# Exploring substitutions in an antibody Fv against a Nocardia HigA2-like protein

The target is a HigA2-like helix-turn-helix domain-containing protein from Nocardia.

Target sequence: MAARAPLDKDERALRLQLMEAIDNERAQRCLNITEAAGLLGVRRPEYSYLVNQHVDRLSLSKLLSWARTMGVNYKLSLEISSPPQ

Starting Fv, with heavy (HC) and light (LC) chains each numbered sequentially: VH: QVQLQQSGAELVKPGASVKLSCKASGYTFTVPEMHWVKQRPGQGLEWIGEIDPEDGESNYNQIFEGKATLTVDKSSTTAYLQLSSLTSEDSAVYYCARLTVSEGGEHYWGQGTSVTVSS VL: DIVMTQSPSSLTVTAGEKVTMTCKSSQSLLIKNLNINLLTWYQQIPGQPPKLLIYWGSIRASGVPDRFTGSGSGTDFTLTISSVQAEDLAVYYCQNFFMGPLTFGVGTKLELK

Predicted starting complex, target first:
């Protein structure tokens, strides 16, 4: 965690969701960490950020790419709500 | 589309340092690691290392530790390779590349930068 | 480190010939549960950057002609060109993508008689 602006609460939540989904898929496919990192084309320490929930280290763009490669099914949607009364 | 535009050829003296640039541009859905590869004239490819442009974390082939330094400037989407204490063994073409195999097996290579170390 | 050994160092061929070249890794590149090998083949025409041919040991990259075939598993890999054409004259490299450092083989040079 740097002195920079903290990660947005909604983005943090979405990152955590993706991280959990990615690692669940890895476990379901019976891959170890080294194999998962290799499949994603990343270094083993970088995948370890996901397992250890270092949410600040893994961008949303990266996590979406990893989810696709790992075979996670997802739909992204934005629900725009009305202003509160 | 992704484009990797590398800086121009360098002619340098032994013992000097040189800093090569690789400007990334274009819209694409990619993993952001930038790789660097060395190729001496008439010889094969050597992996120098990789850098994550988001946090600047680098991973080096140990034969280039102390020789190569990888950095990135996020605001200009430019990666850099600095080579120190140049010798004739450092005369080569240096490539930047995105070597990820995510969706579609796409790789992107820069055009290469020739470095010539001569006395 | 994973050492990548390519053979032969060069091949001289006539157009239309079938050629094979090999790449051996010092450690397995296989993800057993997926039957995927994290090995990449490149083609490099002199004066140009390398071009991706085969990823995951056997999958042709987009735009690569059917005459290029990657095969093998674990530690032993083969690149086959079923009928060599003039544009195939290049150096071919294999690269480990299983774990760092992401080492290359020294290459196999394909030449025309």
């Amino acid at each position: 965690m740097a002195a920079r602006a903290p990660l947005d609460k909604d983005e943090r939540a979405l990152r955590l969701q993706l991280m959990e989904a990615i690692d669940n898929e890895r476990a379901q496919r019976c891959l170890n960490i080294t194999e998962a990192a290799g499949l994603l084309g990343v270094r083993r320490p970088e995948y370890s950020y996901l397992v250890n929930q270092h949410v600040d280290r893994l961008s949303l763009s990266k996590l979406l790419s990893w989810a696709r490669t790992m075979g996670v099914n997802y739909k992204l949607s934005l629900e725009i709500s009305s202003p509160p009364q | 589309q992704v484009q990797l535009q590398q800086s121009g050829a360098e002619l340098v003296k032994p013992g000097a340092s040189v800093k090569l640039s690789c400007k990334a541009s274009g819209y694409t859905f990619t993993v952001p690691e930038m790789h660097w590869v060395k190729q001496r004239p008439g010889q094969g490819l050597e992996w120098i290392g990789e850098i994550d442009p988001e946090d600047g974390e680098s991973n080096y082939n140990q034969i280039f530790e102390g020789k190569a330094t990888l950095t990135v400037d996020k605001s200009s989407t430019t990666a850099y390779l600095q080579l120190s204490s140049l010798t004739s063994e450092d005369s080569a073409v240096y490539y930047c590349a995105r070597l990820t195999v995510s969706e579609g097996g796409e790789h992107y290579w820069g055009q290469g930068t020739s470095v010539t170390v001569s006395s | 480190d994973i050492v990548m050994t390519q053979s032969p160092s060069s091949l001289t061929v006539t157009a239309g010939e079938k050629v094979t070249m090999t790449c051996k890794s010092s450690q397995s590149l296989l993800i057993k549960n997926l039957n995927i090998n994290l090995l990449t083949w490149y083609q490099q025409i002199p004066g140009q950057p390398p071009k991706l041919l085969i990823y995951w040991g056997s999958i042709r990259a987009s735009g690569v002609p059917d005459r290029f075939t990657g095969s093998g598993s674990g530690t032993d890999f083969t690149l086959t060109i079923s009928s060599v054409q003039a544009e195939d004259l290049a150096v071919y490299y294999c690269q480990n993508f299983f774990m760092g450092p992401l080492t290359f083989g020294v290459g196999t040079k394909l030449e025309l008689k």

All structures and effects described here come from computation, not from experiment.

## 1. LC N33G

The predicted effect of LC N33G is to weaken binding. In the starting design, our first template, this CDR-L1 asparagine hydrogen-bonds to the backbone of target C30. Glycine has no side chain to make that bond and loosens the loop, which may be why the mutant cannot be placed reliably on the target. The template keeps N33.

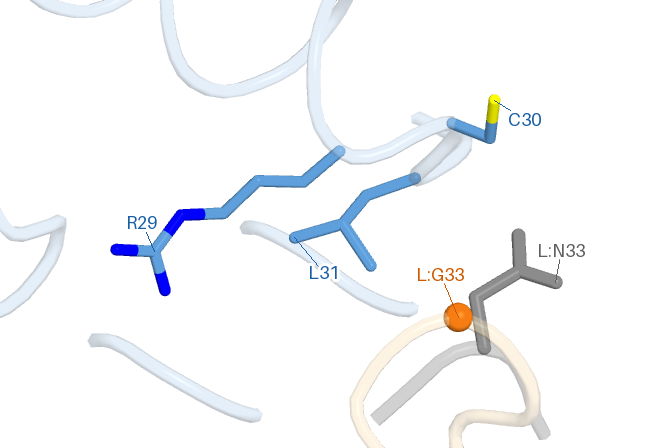
LC N33G beside target R29, C30 and L31, with the old side chain in gray, the new in orange and target residues in blue. Each close-up shows one of several predicted models, with close polar atoms joined by dashes; a bond that most other predictions lack is treated as absent in the text.

## 2. LC L38F

LC L38F destabilizes the modelled complex. The CDR-L1 leucine rests against target G38 and L39, whereas the phenylalanine mutant has no dependable binding orientation. A surface formed by glycine lets a partner approach closely, so a rigid aromatic ring may be too bulky here. Leucine stays.

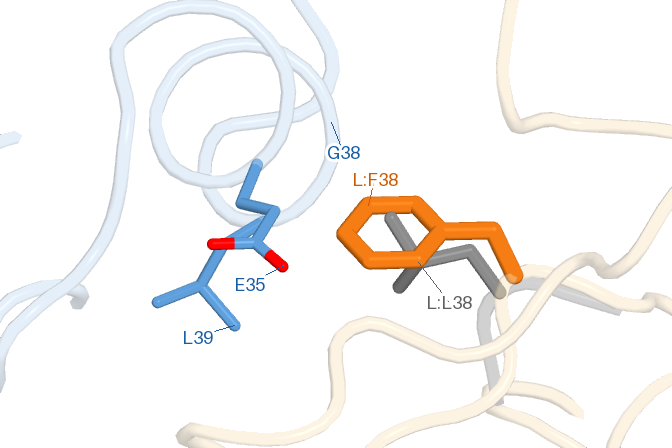
LC L38F, overlaid on the template's pose, with target E35, G38 and L39.

## 3. HC P32L

For HC P32L, computed binding is on par with that of the template. The CDR-H1 proline only grazes target K62, and leucine makes no lasting contact. Extra hydrophobic surface presumably earns nothing without a partner to cover it, and the substitution is not kept.

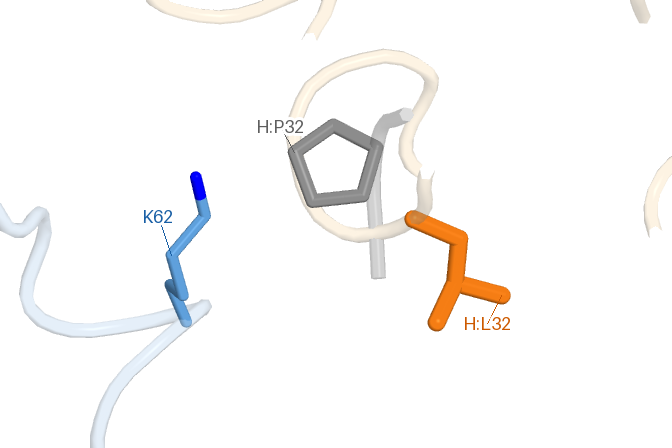
HC P32L near target K62.

## 4. HC E57D

Per the model, HC E57D probably does not alter affinity. The CDR-H2 glutamate forms a salt bridge with target R57, while the shorter aspartate hydrogen-bonds to target Y49. One polar contact appears to compensate for the other. The template retains glutamate.

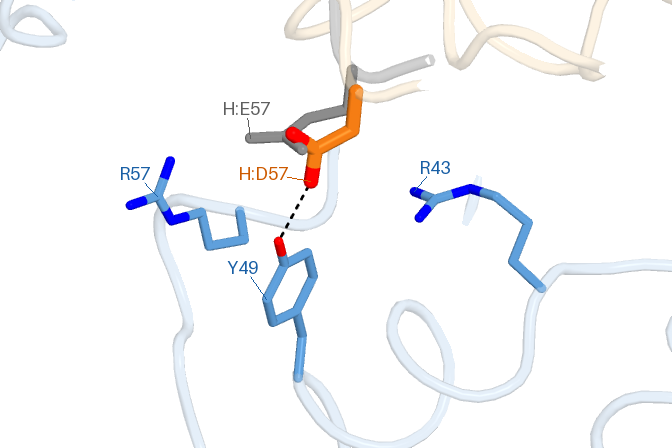
HC E57D among target R43, Y49 and R57.

## 5. HC D55M

HC D55M is predicted to strengthen binding. This CDR-H2 position trades a salt bridge with target R57 for packing against target R57 and S59. Elsewhere, HC E33 gains a salt bridge with target K62, HC E54 packs against target S59, and LC L102 meets target R43.

A salt bridge must repay the cost of stripping water from its charges. Methionine may do better by covering the arginine's side chain while easing the crowding of acids in this loop. The mutant becomes the template.

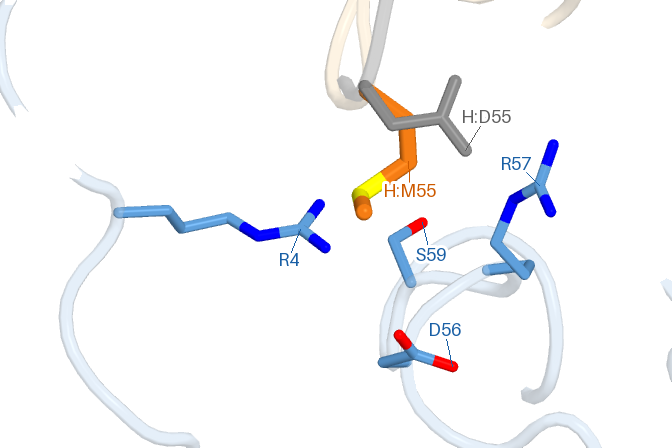
HC D55M with target R4, D56, R57 and S59, the previous binder superimposed on the new pose.

## 6. HC D52S

With HC D52S, the computed outcome is a much less stable complex. The CDR-H2 aspartate pairs with target K62, despite lying near the like charge of target E46. With serine, no trustworthy pose emerges, suggesting that the salt bridge is worth more than relief from the repulsion. Aspartate is retained.

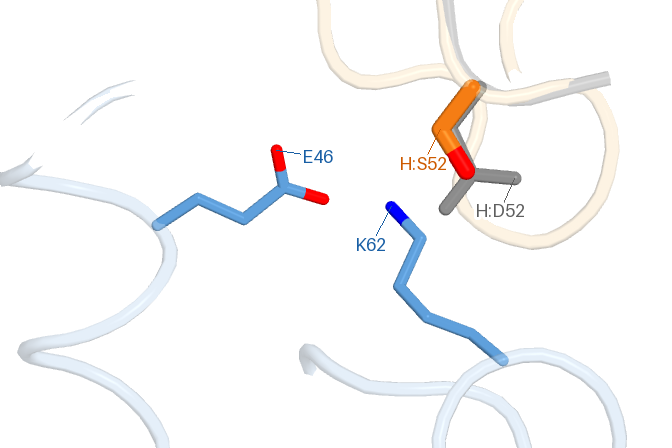
HC D52S, overlaid on the template's pose, with target E46 and K62.

## 7. HC E33H

The HC E33H mutant is expected to bind more tightly than the template. The CDR-H1 glutamate bridges to target K62 but also sits close to the acidic target E46. Histidine instead hydrogen-bonds to that E46 and packs against target V42.

Turning a repulsion into a hydrogen bond seems to outweigh losing both the salt bridge and the contact of HC M55 with target S59. The substitution joins HC D55M in the template.

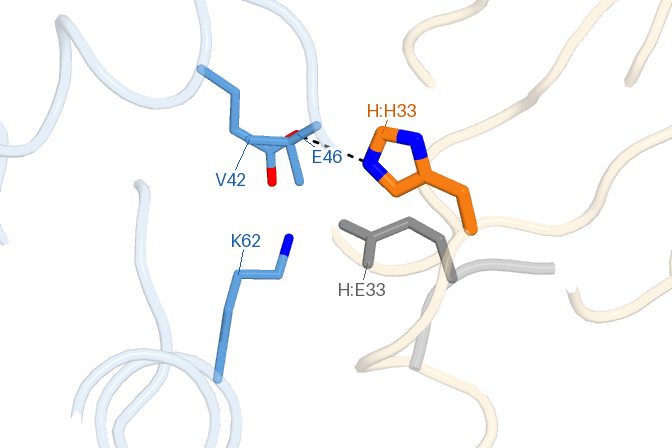
HC E33H with target V42, E46 and K62.

## 8. HC D52G/S102W

According to the model, HC D52G/S102W probably lowers affinity sharply. Glycine at HC 52 loses the salt bridge with target K62 and makes no stable contact. In CDR-H3, HC S102 touches target T69, whereas the tryptophan lies against target L31, E35 and L39, with the Fv bound in a different pose.

New packing by a large side chain therefore need not mean a better design. The loss cannot be assigned to either substitution alone, and neither is kept.

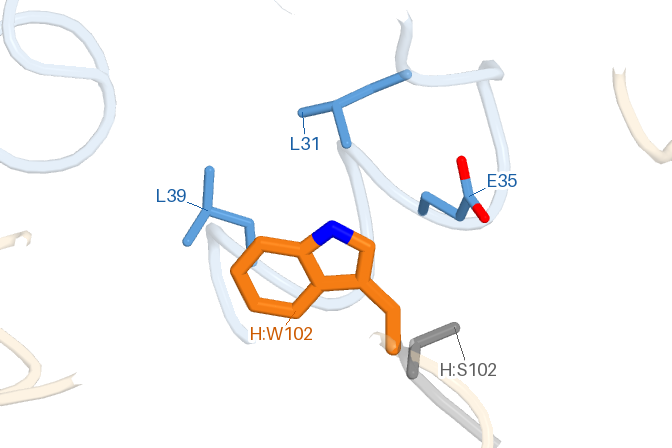
HC S102W with target L31, E35 and L39, the previous binder superimposed on the new pose.

## 9. HC T100V/LC F97L

Together, HC T100V/LC F97L strengthen predicted binding. In CDR-H3, threonine has no persistent target contact, while the similarly shaped but nonpolar valine packs against target G41. In CDR-L3, phenylalanine brushes target G38, and leucine brushes both target G38 and R43. HC E103 loses a salt bridge with target R68.

A better nonpolar fit near the target's glycines could explain the gain, although the two contributions cannot be separated. Both substitutions enter the template.

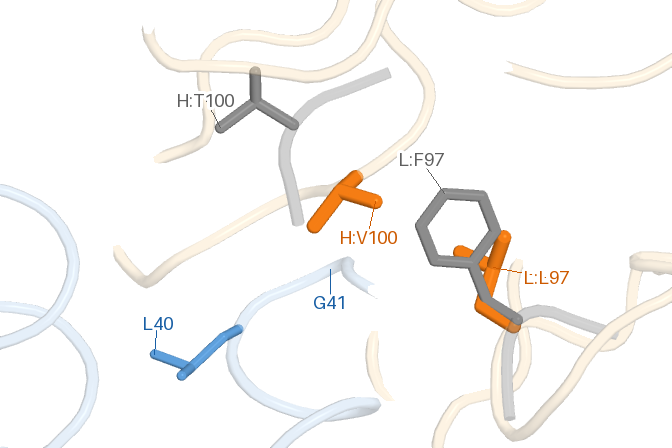
HC T100V and LC F97L near target L40 and G41.

## 10. HC D52H

HC D52H greatly destabilizes the predicted complex. The aspartate's salt bridge with target K62 is given up, and the mutant finds no convincing pose. Histidine suits HC 33, which also neighbours target E46, but it cannot supply a negative charge. As with serine, the missing carboxylate is the likely problem, and the template is unchanged.

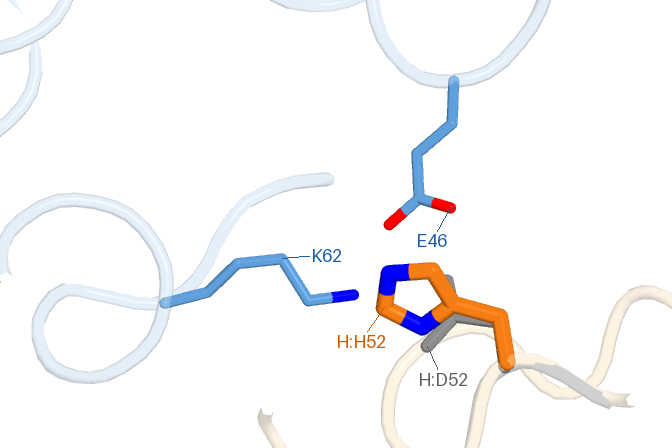
HC D52H, overlaid on the template's pose, with target E46 and K62.

## 11. LC L38Y

For LC L38Y, modelled binding is far weaker than that of the template. Leucine sits against target G38, and tyrosine leaves the placement of the Fv uncertain. This echoes the phenylalanine mutant and supports the inference that the site has too little room for an aromatic ring. Leucine again stays.

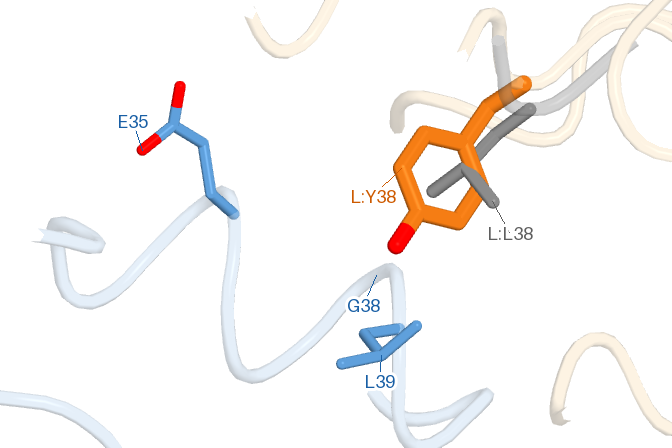
LC L38Y, overlaid on the template's pose, with target E35, G38 and L39.

## 12. LC M99D

The model suggests that LC M99D leaves affinity about where it is. In this template, the CDR-L3 methionine makes only glancing contact with target T34 and R43. Aspartate forms a salt bridge with that arginine, but the cost of desolvating the pair may cancel the benefit. Methionine is retained.

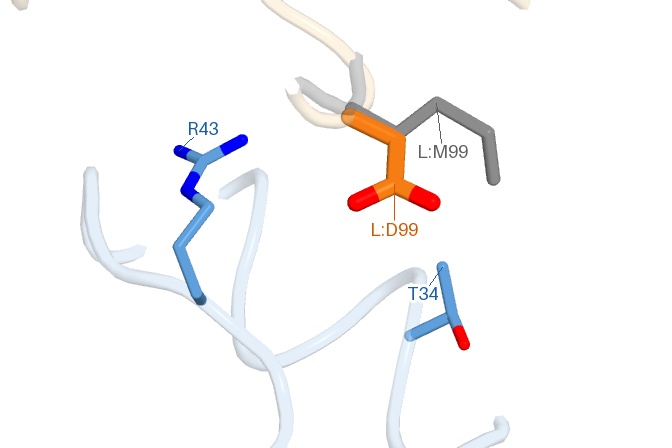
LC M99D with target T34 and R43.

## 13. HC S58T

HC S58T leaves predicted binding essentially as is. Neither serine nor threonine at this CDR-H2 position keeps contact with the target, so the added methyl group apparently has nothing to act on. The substitution is not carried forward.

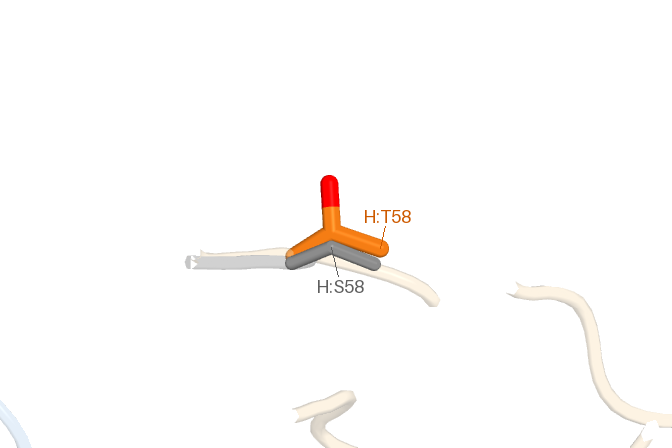
HC S58T, with no target residue close enough to draw.

## 14. LC L102R

LC L102R stabilizes the modelled complex. The CDR-L3 leucine only skims target R43, and arginine puts a like charge beside it, so the direct contact does not explain the gain.

The surrounding changes may. The backbone of LC G100 gains a hydrogen bond to target R43, LC M99 settles against target T34, and HC E54 gains a hydrogen bond to target S59, although HC E50 stops packing against target R43. This mutant becomes the template.

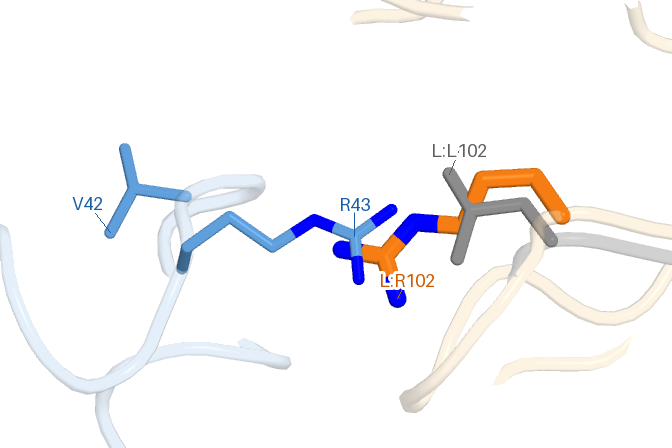
LC L102R beside target V42 and R43.

## 15. HC E54L/LC I31H

The HC E54L/LC I31H mutant is predicted to bind far more weakly than the template. HC E54, in CDR-H2, hydrogen-bonds to the backbone and side chain of target S59, forms a salt bridge with target K62 and packs against both. LC I31, in CDR-L1, lies against target E35.

No reliable pose is found for the mutant. Leucine cannot reproduce the glutamate's polar bonds, and histidine may fit poorly in place of isoleucine, so either or both could be responsible. Neither is kept.

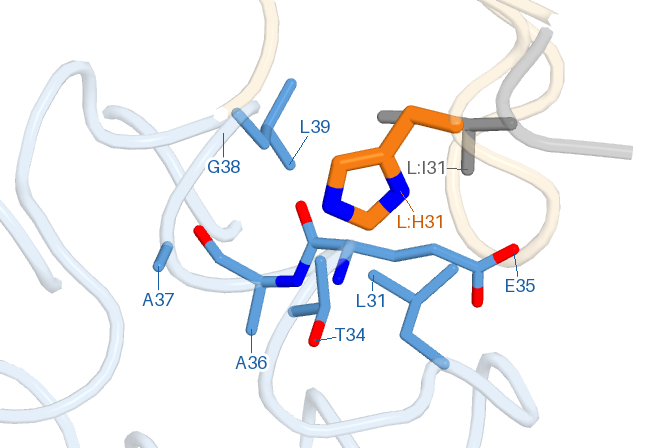
LC I31H, overlaid on the template's pose, with target residues including T34, E35 and L39.

## 16. HC V101I/LC I31N

Per the model, HC V101I/LC I31N probably causes a large drop in affinity. HC V101, in CDR-H3, has no consistent target contact, while LC I31 packs against target E35. The mutant's binding orientation is unresolved.

Both mutants that make LC 31 polar fare badly, hinting that its nonpolar packing matters, but neither tests that position alone. The template stays as it is.

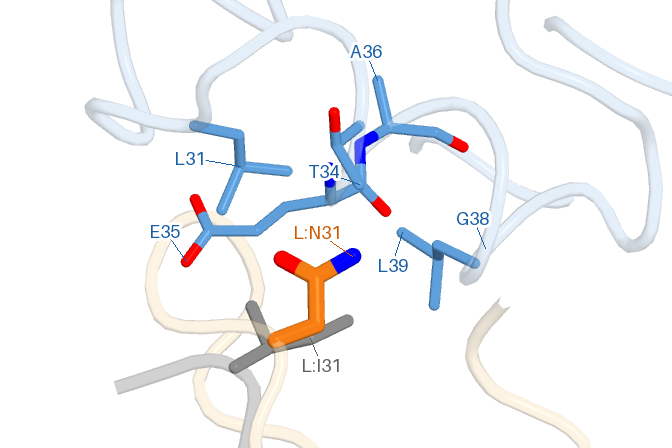
LC I31N, overlaid on the template's pose, with target residues including T34, E35 and L39.

## 17. LC M99Q

The computed effect of LC M99Q is to weaken binding severely. Methionine now packs against target T34, and the similarly sized but polar glutamine yields no credible pose.

Aspartate is tolerated here in mutant 12, so polarity alone is not the explanation. Its salt bridge may compensate in a way glutamine cannot, or methionine may matter more once LC R102 is present. Methionine stays.

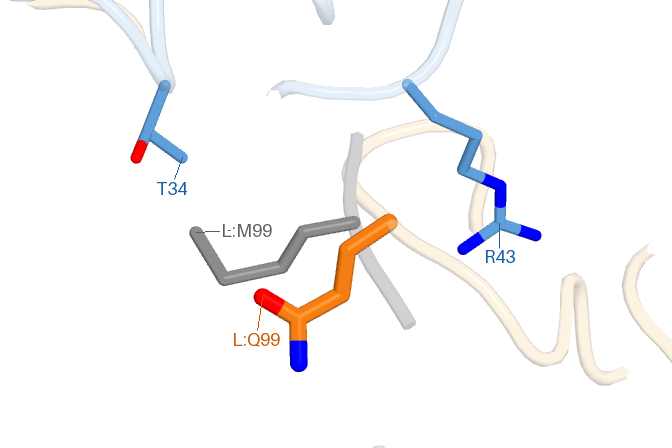
LC M99Q, overlaid on the template's pose, with target T34 and R43.

## 18. LC R102G

With LC R102G, the predicted complex is far less stable. Glycine removes the like charge beside target R43 and retains only marginal contact with it, which does not account for the loss. Since arginine outperforms both leucine and glycine, its long side chain may help hold CDR-L3 in a useful shape. Arginine is kept.

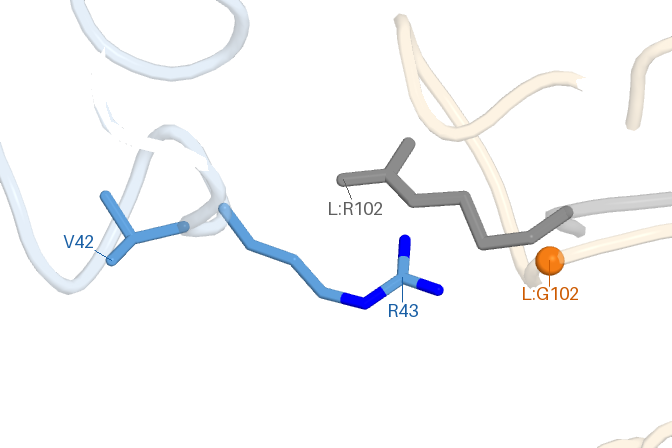
LC R102G beside target V42 and R43.

## The resulting design

The best design overall is mutant 14, which carries HC E33H/D55M/T100V and LC F97L/L102R. It is predicted to bind far better than the starting Fv, and its interface is modelled with confidence.

Final sequence: VH: QVQLQQSGAELVKPGASVKLSCKASGYTFTVPHMHWVKQRPGQGLEWIGEIDPEMGESNYNQIFEGKATLTVDKSSTTAYLQLSSLTSEDSAVYYCARLVVSEGGEHYWGQGTSVTVSS VL: DIVMTQSPSSLTVTAGEKVTMTCKSSQSLLIKNLNINLLTWYQQIPGQPPKLLIYWGSIRASGVPDRFTGSGSGTDFTLTISSVQAEDLAVYYCQNLFMGPRTFGVGTKLELK

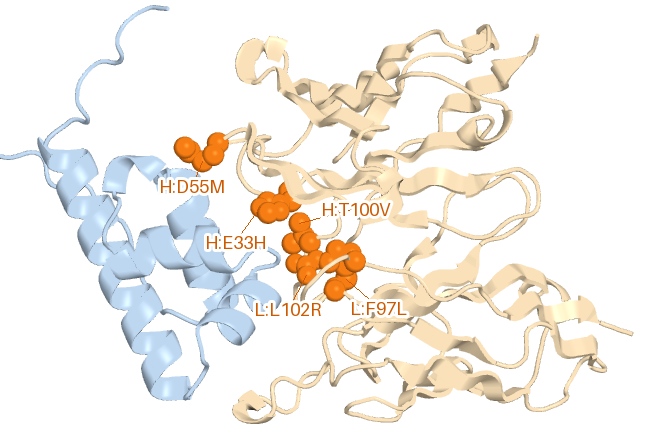
The whole final complex, with the target in pale blue, the Fv in pale orange and side chains that differ from the start as orange spheres.

## What this target wants from a binder

On the HC, the predictions favor selectively placed acids: D52 facing target K62, and probably E54 engaging target S59 and K62. Other acids are better replaced, with histidine at HC 33 to hydrogen-bond to target E46 and methionine at HC 55 to pack against target R57. Valine at HC 100, against target G41, is favored together with leucine at LC 97.

On the LC, they favor N33 for its bond to the backbone of target C30, and nonpolar side chains along the neighbouring helix: L38 against target G38, M99 against target T34 and, less certainly, I31 against target E35. LC L34 and F98 also pack in this region but are untested. Arginine is preferred at LC 102 despite the nearby target R43.

The predictions argue against removing the acid at HC 52, aromatic rings at LC 38, glycine at LC 33 or 102, and glutamine at LC 99. They also favor judging each charge by its surroundings, since adding a salt bridge or removing a repulsion does not by itself improve modelled binding.